# An antibody Fv against a RelE/ParE family toxin

The starting design is an antibody Fv whose heavy chain (HC) and light chain (LC) sit across a largely helical face of its target, a type II toxin-antitoxin system RelE/ParE family toxin from Bacillota. Nothing here is measured: structures and outcomes alike are computed predictions.

Target: MLFVIEYYTENGICPVFDFIKDQSPKEQAKILREIDLLEEFGLSLGLPHIKKIQGYEDLWELRIKHSSNNFRIFYFCYTGGRFVLLHGIRKTTGKTPSKDLKIADKRRIKYLERSD

Starting design: VH: EVQLVESGGGLVQPGGSLRLSCAASGFTLSPKLINWVRQAPGKGLEWVGEILSIGYTITTHYAESVKGRFTISRDDSKNSLYLQMNSLKTEDTAVYYCARLSGGGVYDPDTDEQSKPWGQGTTVTVSS VL: DIVMTQTPLSLSVTPGQPASISCKSSQSLDPNDGYIELNWVLQKPGQSPQRLIYEVSNRRSGVPDRFSGSGSGTDFTLKISRVEAEDVGVYYCMQLDLPTTFGQGTKLEIK

This is the structural model for those sequences.
């Protein structure tokens, strides 16, 4: 396996698990299949699957579509080829709300502080 | 490195039961989406079912041909999943694979290098 | 269930010549989102199946560039520009939307 997927957890809570569990069974399976592609290819996966988030130091989105529904999972690349999944959203507009990007970035910073 | 290894195949009479195992090494099964796929002698591939686990929530789906007779489960402490097959029929005779149908590492058809997202299979024979 | 139909079911090819395999789905695989979970899988003699192509046209790492996939809607094609002896085996198309379904397989042989 070229890369490792880690799900951000805080106080026994995994926000991305909770997000995925809220989706339909076909959507859950599609999200997991897209995470499998990220695990296999990492950042070379490229568009349309992943995109670097402008305005943040090391924040990325995994883009998932199923039928007419759009999902985003925000993550960052930690050392040792580890992708840490931080926050998931169901996208209803063409632009990601800044509050969701801030949630993801705060979790990234907290992860890095804990890893010291 | 990354492997799935099936076991538990054998000879069983129609109406009997058998439990197959799939042990994962080099990766953690949860929350991976894992499939059972079978291949009858001289025939093509047939999807049997899938299991996905998200936290403590487990969701399974089955092909119509096995629904109500087969059950997929998992044991996280052994990093393994199982296919419980009940009320077996002669048409269930096949090689059974556990597999990651998406992802699972680099493939080189010349050398078979890196991860193997499909196991080597285990044979189930249902006959009188 | 989405039925996947492959043609031909058997193909005998002189080394160095091209090969083409068709896969048709009983309903459109085009999602609204612009990418299609249609894969091609190869099973070499005596081996487990292995994925060659994901999302219609993307080769997995280590797959030679003589393999190419194309298609949309209900019609998909796998092409091998110059068949080599190592390409022998059974080729399956596979769609991943639930429930996962396979084509019947196309056996490729060298004549």
């Amino acid at each position: 396996m070229l890369f490792v997927i880690e799900y951000y957890t805080e106080n026994g809570i995994c926000p991305v698990f909770d997000f995925i569990k809220d989706q339909s069974p076909k959507e859950q399976a599609k999200i997991l299949r897209e995470i499998d592609l990220l695990e296999e290819f990492g950042l070379s996966l490229g568009l349309p699957h992943i995109k670097k988030i402008q305005g943040y130091e090391d924040l990325w989105e995994l883009r998932i579509k199923h039928s007419s529904n759009n999902f985003r999972i925000f993550y960052f690349c930690y050392t040792g080829g580890r992708f840490v999944l931080l926050h998931g959203i169901r996208k209803t507009t063409g632009k990601t709300p800044s509050k969701d990007l801030k949630i993801a970035d705060k979790r990234r910073i907290k992860y890095l502080e804990r890893s010291d | 490195e990354v492997q799935l290894v099936e076991s538990g195949g054998g000879l069983v009479q129609p109406g009997g039961s058998l439990r197959l195992s799939c042990a994962a090494s080099g990766f953690t099964l949860s929350p991976k989406l894992i499939n059972w796929v079978r291949q009858a002698p001289g025939k093509g591939l047939e999807w049997v079912g899938e299991i996905l686990s998200i936290g403590y929530t487990i969701t399974t789906h089955y092909a119509e041909s096995v629904k109500g007779r087969f059950t997929i489960s998992r044991d996280d402490s052994k990093n393994s999943l199982y296919l419980q097959m009940n009320s077996l029929k002669t048409e269930d005779t096949a090689v059974y694979y556990c597999a990651r149908l998406s992802g699972g590492g680099v493939y080189d058809p010349d050398t078979d290098e890196q991860s193997k997202p499909w196991g080597q299979g285990t044979t189930v024979t249902v006959s009188s | 269930d989405i039925v996947m139909t492959q043609t031909p079911l058997s193909l005998s090819v002189t080394p160095g010549q091209p090969a083409s395999i068709s896969c048709k789905s009983s309903q459109s695989l085009d999602p609204n989102d612009g990418y299609i979970e249609l894969n091609w899988v190869l099973q070499k003699p005596g081996q487990s199946p292995q994925r060659l192509i994901y999302e219609v046209s993307n080769r997995r790492s280590g797959v030679p560039d003589r393999f190419s996939g194309s298609g949309s809607g209900t019609d998909f094609t796998l092409k091998i520009s110059r068949v080599e002896a190592e390409d022998v085996g059974v080729y399956y198309c596979m769609q991943l939307d639930l429930p996962t379904t396979f084509g019947q397989g196309t056996k490729l042989e060298i004549k």

Numbering is sequential along each chain, not an antibody scheme. Binder residues carry HC or LC; all others are the target's.

HC I54 lies against F17, I20, K21 and Q28, while HC R100 forms salt bridges with D36 and E39. LC E37 pairs with K30 and R33, LC R51 pairs with E40, and LC Y54 covers L37 and F41. Each variant is built on the baseline, the best design so far.

## The region around R33 and K26

Q: How does HC L33Y with LC L96Q stack up against the baseline?

A: Far behind it in predicted binding. In the baseline, HC L33 rests on A29, and LC L96 lies against R33, hydrogen bonding to it through the backbone. The variant has no reliable pose, so neither tyrosine's bulk nor glutamine's polarity can be singled out.

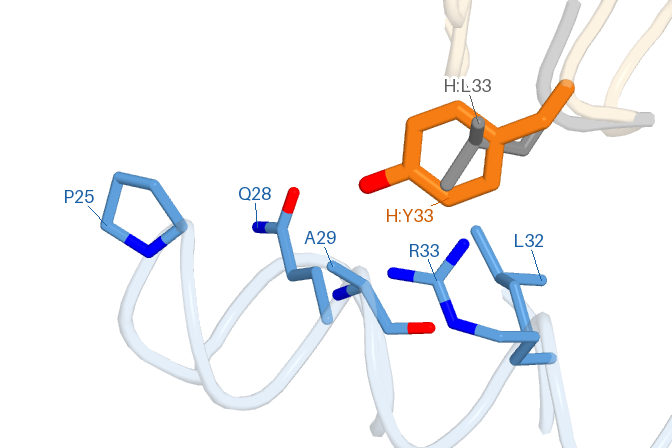
HC L33Y beside P25, Q28, A29, L32 and R33, with the old side chain gray, the new one orange and target residues blue. Dashes in these pictures mark polar contacts in a single prediction; the text follows the consensus of the predictions, so the two can differ.

Q: How would you characterise the outcome of HC G55S with LC L96D/D97T?

A: Severely impaired predicted binding. HC G55 originally grazes F17, LC L96 meets R33, and LC D97 hydrogen bonds to H66. Again no dependable pose emerges. Both variants so far make LC L96 polar, suggesting that its hydrophobic contact matters.

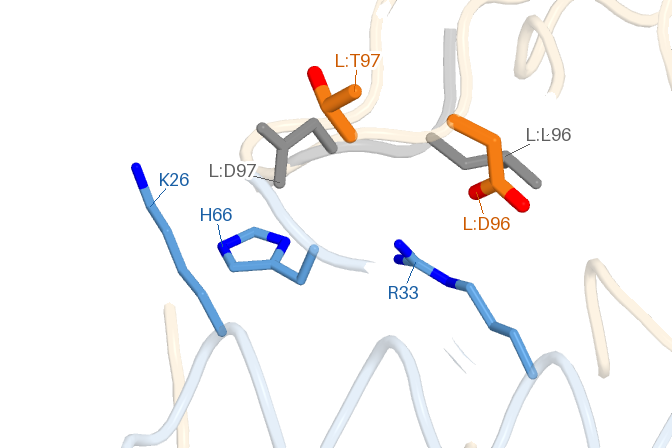
LC L96D/D97T with K26, R33 and H66.

Q: If LC D97Q were the only difference, would binding remain the same?

A: No, it is predicted to decrease. Glutamine loses the hydrogen bond to H66 and finds no lasting partner. A short, negative side chain probably better suits this spot near K26 and R33.

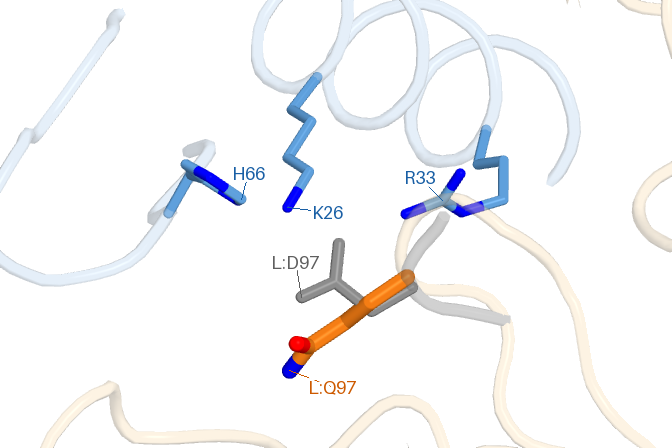
LC D97Q with K26, R33 and H66.

Q: Would HC K32R/Q114D with LC L98I lose grip on the target?

A: Yes, its modelled grip loosens. HC R32 keeps the E39 salt bridge, and LC I98 holds K26 while adding A29. However, HC D114 puts an acid near E40, where glutamine had no stable contact. That repulsion may outweigh the gains, which include a salt bridge from LC D97 to K26.

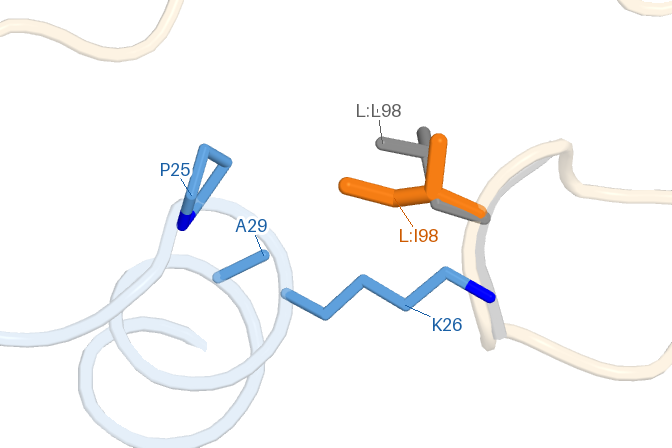
LC L98I with P25, K26 and A29.

## The N-terminus and the patch around E34

Q: Would you expect HC V106G to destabilise the complex?

A: No, the complex is predicted to be stabilised. Valine rests on L2, whereas glycine only brushes L2 and E40. Meanwhile HC D108 reaches M1 and L2, and HC E113 reaches L2, although LC D97 loses its H66 bond. Removing the branched side chain may let the loop settle against the N-terminus. This becomes the baseline.

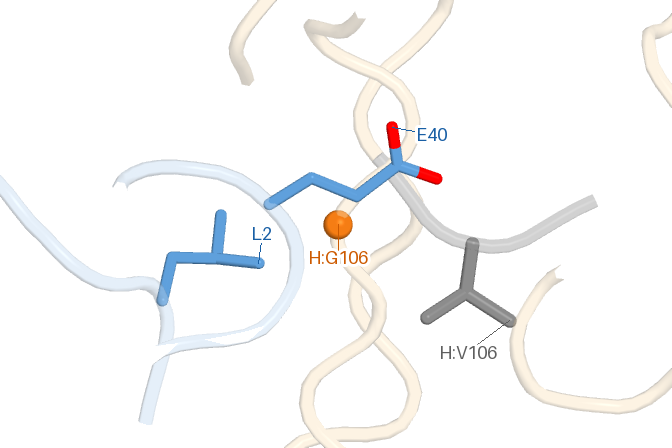
HC V106G with L2 and E40.

Q: How does HC L52I with LC Y35N compare with the baseline?

A: Ahead of it in predicted binding. LC N35 trades tyrosine's contacts with E34, P48 and H49 for hydrogen bonds to K30 and E34, plausibly a better match for this charged patch. HC I52 keeps A29 but withdraws from Q28 and L32, and HC K32 loses its E39 salt bridge. Both substitutions carry forward.

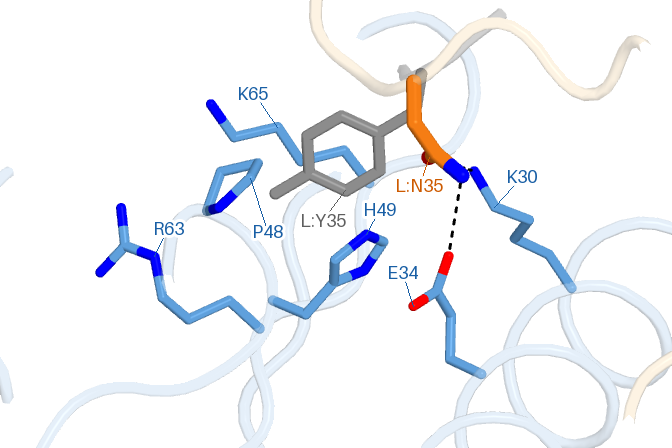
LC Y35N with K30, E34, P48 and H49.

Q: What is the binding outcome of HC Y107N/D108E/P109E?

A: Impaired binding is predicted. The backbone hydrogen bond from HC Y107 to M1 disappears, as do the packing of HC D108 on L2 and the faint touch of HC P109 on M1. No replacement engages steadily, perhaps because the loop loses its shape.

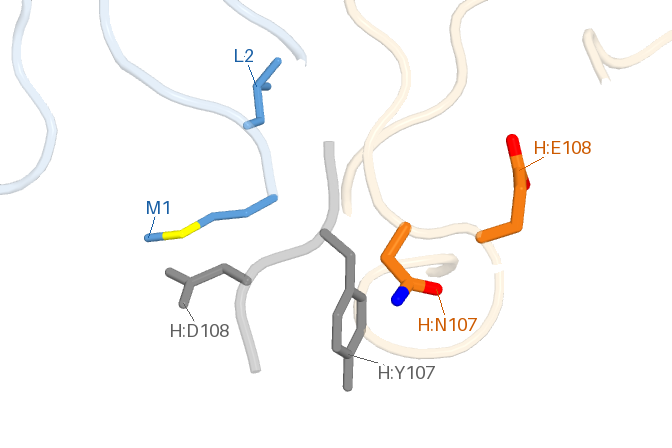
HC Y107N/D108E with M1 and L2.

Q: If HC G106N and LC Y54H/L98N were the only differences, would binding remain the same?

A: Yes, predicted binding is about the same. HC N106 meets L2 and E40 and hydrogen bonds to the E39 backbone. LC H54 keeps L37 and F41 but loses L45, and LC N98 loses the backbone bond to K26. Gains and losses may cancel, and the baseline stands.

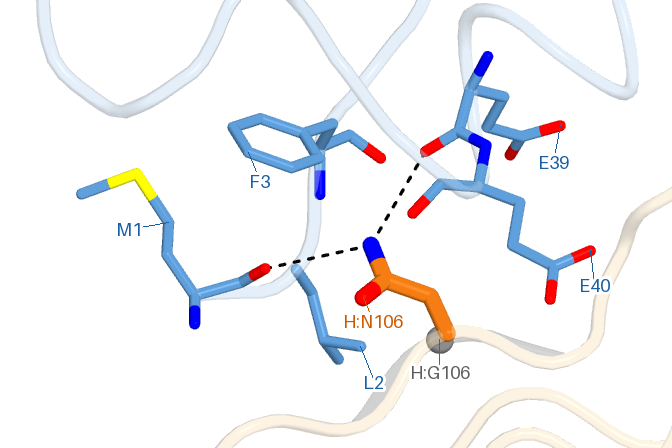
HC G106N with L2, E39 and E40.

## The F17 patch and the acidic stretch around E40

Q: Would HC T57S with LC G34R loosen the binder's grip?

A: No, its modelled grip stays roughly level. HC S57 touches K21 as threonine does. LC R34 brings positive charge near K65, which glycine only skims, and LC N35 loses its E34 bond, without an evident net cost. The variant is not kept.

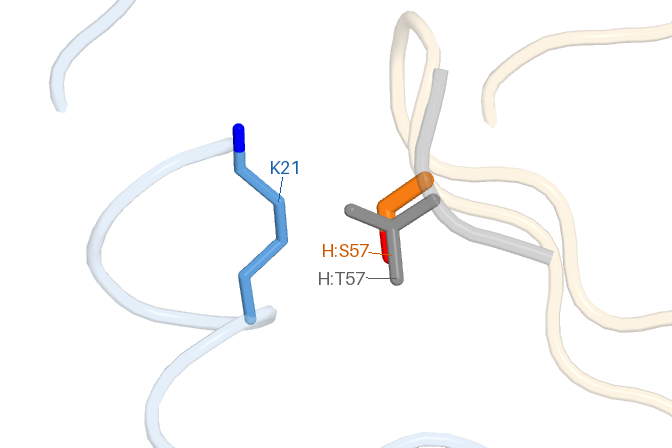
HC T57S with K21.

Q: Would you expect HC P31N/T57S with LC R60F to destabilise the complex?

A: No, a more stable complex is predicted. Local contacts hardly change: HC N31 stays on Y7 and F17, HC S57 stays on K21, and LC F60 grazes E40 and F41, as the baseline's arginine does. The benefit may be indirect, since the HC G104 backbone gains hydrogen bonds to D36 and E40, and LC S61 also bonds to E40. All three substitutions join the baseline.

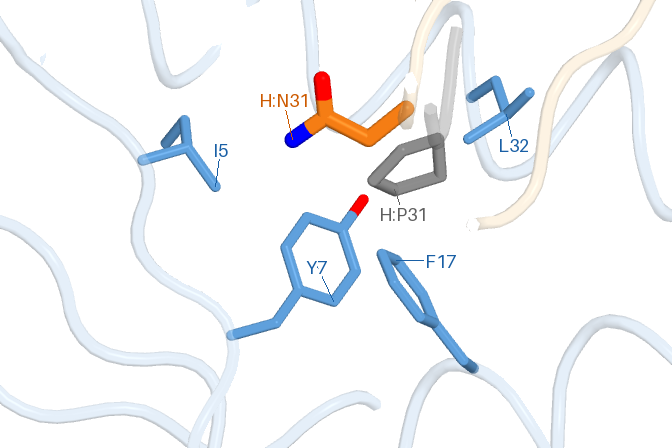
HC P31N with I5, Y7, F17 and L32.

Q: How does HC I52L/R100H stack up against the baseline?

A: Behind it in predicted binding. HC L52 fits more closely against Q28, A29 and L32, but HC H100 replaces the salt bridges to D36 and E39 with packing and a hydrogen bond on D36. Shorter and mostly neutral, histidine probably serves these acids poorly, even though HC K32 now pairs with D36.

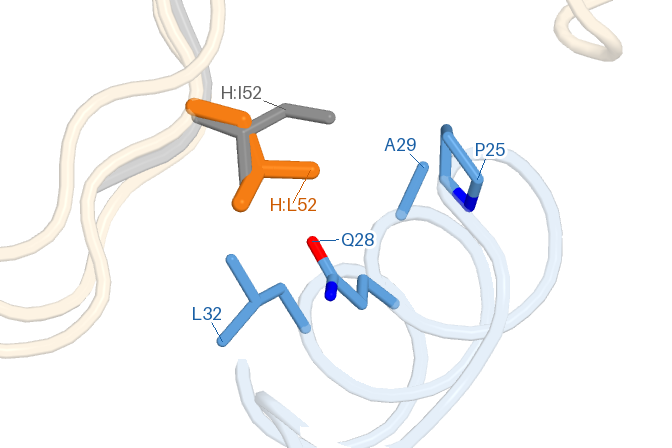
HC I52L with P25, Q28, A29 and L32.

Q: How would you characterise the outcome of HC G103K with LC E55T?

A: Greatly impaired predicted binding. HC K103 forms a salt bridge with E40, which glycine scarcely reaches. LC T55 removes a like charge near E34, but touches H49 without the former hydrogen bond. Bonds from HC S102 to R33, HC G104 to D36 and LC S61 to E40 also go, suggesting that lysine displaces the loop.

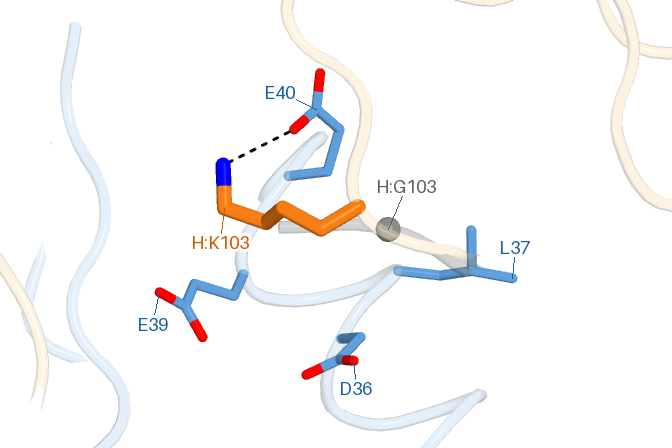
HC G103K with D36, L37, E39 and E40.

Q: If HC I54M/R100Y were the only change, would binding remain the same?

A: No, it is predicted to fall sharply. HC M54 retains F17, I20 and K21 but loses Q28. HC Y100 gives up the D36 and E39 salt bridges and holds nothing steadily. Losing the positive charge is the likelier cause, though it is not tested alone.

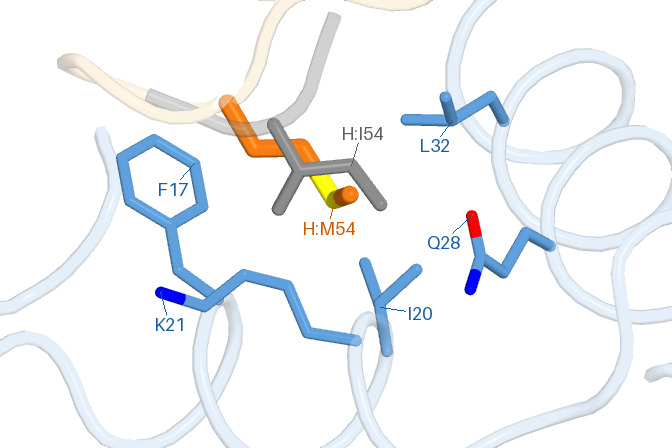
HC I54M with F17, I20, K21, Q28 and L32.

Q: Would HC I52L/G104L/D108K lose grip on the target?

A: Yes, its modelled grip loosens greatly. HC L52 again adds packing, and HC L104 reaches L2 and E39 but forfeits the backbone bond to D36. HC K108 leaves L2, and HC S102 and LC S61 lose hydrogen bonds to R33 and E40, respectively. Glycine may allow a loop shape that leucine cannot adopt.

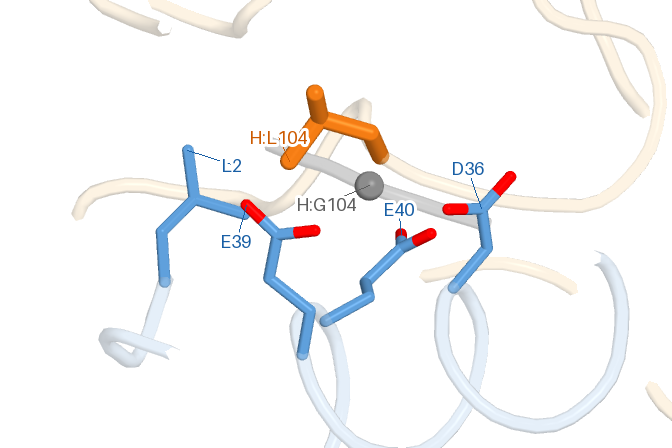
HC G104L with L2, D36, E39 and E40.

Q: Would you expect HC I54F with LC L98F to destabilise the complex?

A: Yes, it is predicted to be less stable. HC F54 keeps F17, I20 and K21 while exchanging Q28 for L32. LC F98 still touches K26 but loses its backbone bond there, and the baseline's salt bridge from LC D97 to K26 breaks. The rings may be too bulky to preserve the fit.

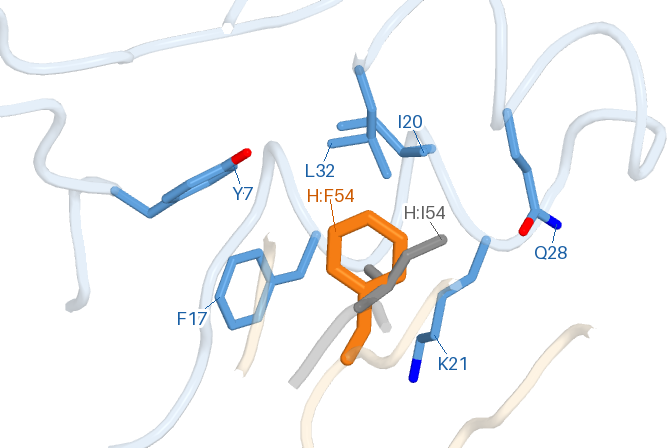
HC I54F with F17, I20, K21, Q28 and L32.

## The whole interface

The best design carries HC P31N/L52I/T57S/V106G and LC Y35N/R60F. Its predicted binding is far better than the starting design's, and its interface is modelled with confidence.

Final design: VH: EVQLVESGGGLVQPGGSLRLSCAASGFTLSNKLINWVRQAPGKGLEWVGEIISIGYSITTHYAESVKGRFTISRDDSKNSLYLQMNSLKTEDTAVYYCARLSGGGGYDPDTDEQSKPWGQGTTVTVSS VL: DIVMTQTPLSLSVTPGQPASISCKSSQSLDPNDGNIELNWVLQKPGQSPQRLIYEVSNRFSGVPDRFSGSGSGTDFTLKISRVEAEDVGVYYCMQLDLPTTFGQGTKLEIK

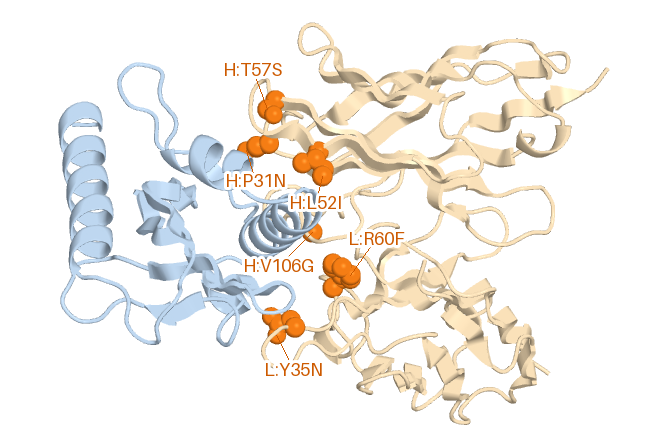
The final complex, with the target pale blue, the binder pale orange and side chains that differ from the start as orange spheres.

The predictions favor complementary charges: HC R100 against D36 and E39, LC R51 against E40, LC E37 against R33, and LC D97 beside K26 and H66. Around these they favor aliphatic side chains, with HC I54 on the F17 patch, HC L33 on A29 and L32, LC L96 on R33 and LC L98 on K26. They also favor glycines at HC 103 and 104, where the backbone approaches D36 and E40, glycine over valine at HC 106, and HC D108 held against L2.

Most substitutions come in groups, so individual preferences remain inferences. With that caution, the predictions argue against aromatic replacements at HC 33, HC 54, HC 100 and LC 98, polar residues at LC 96, an added acid near E40, and side chains that gain contact by disrupting the hydrogen bonds around HC G104.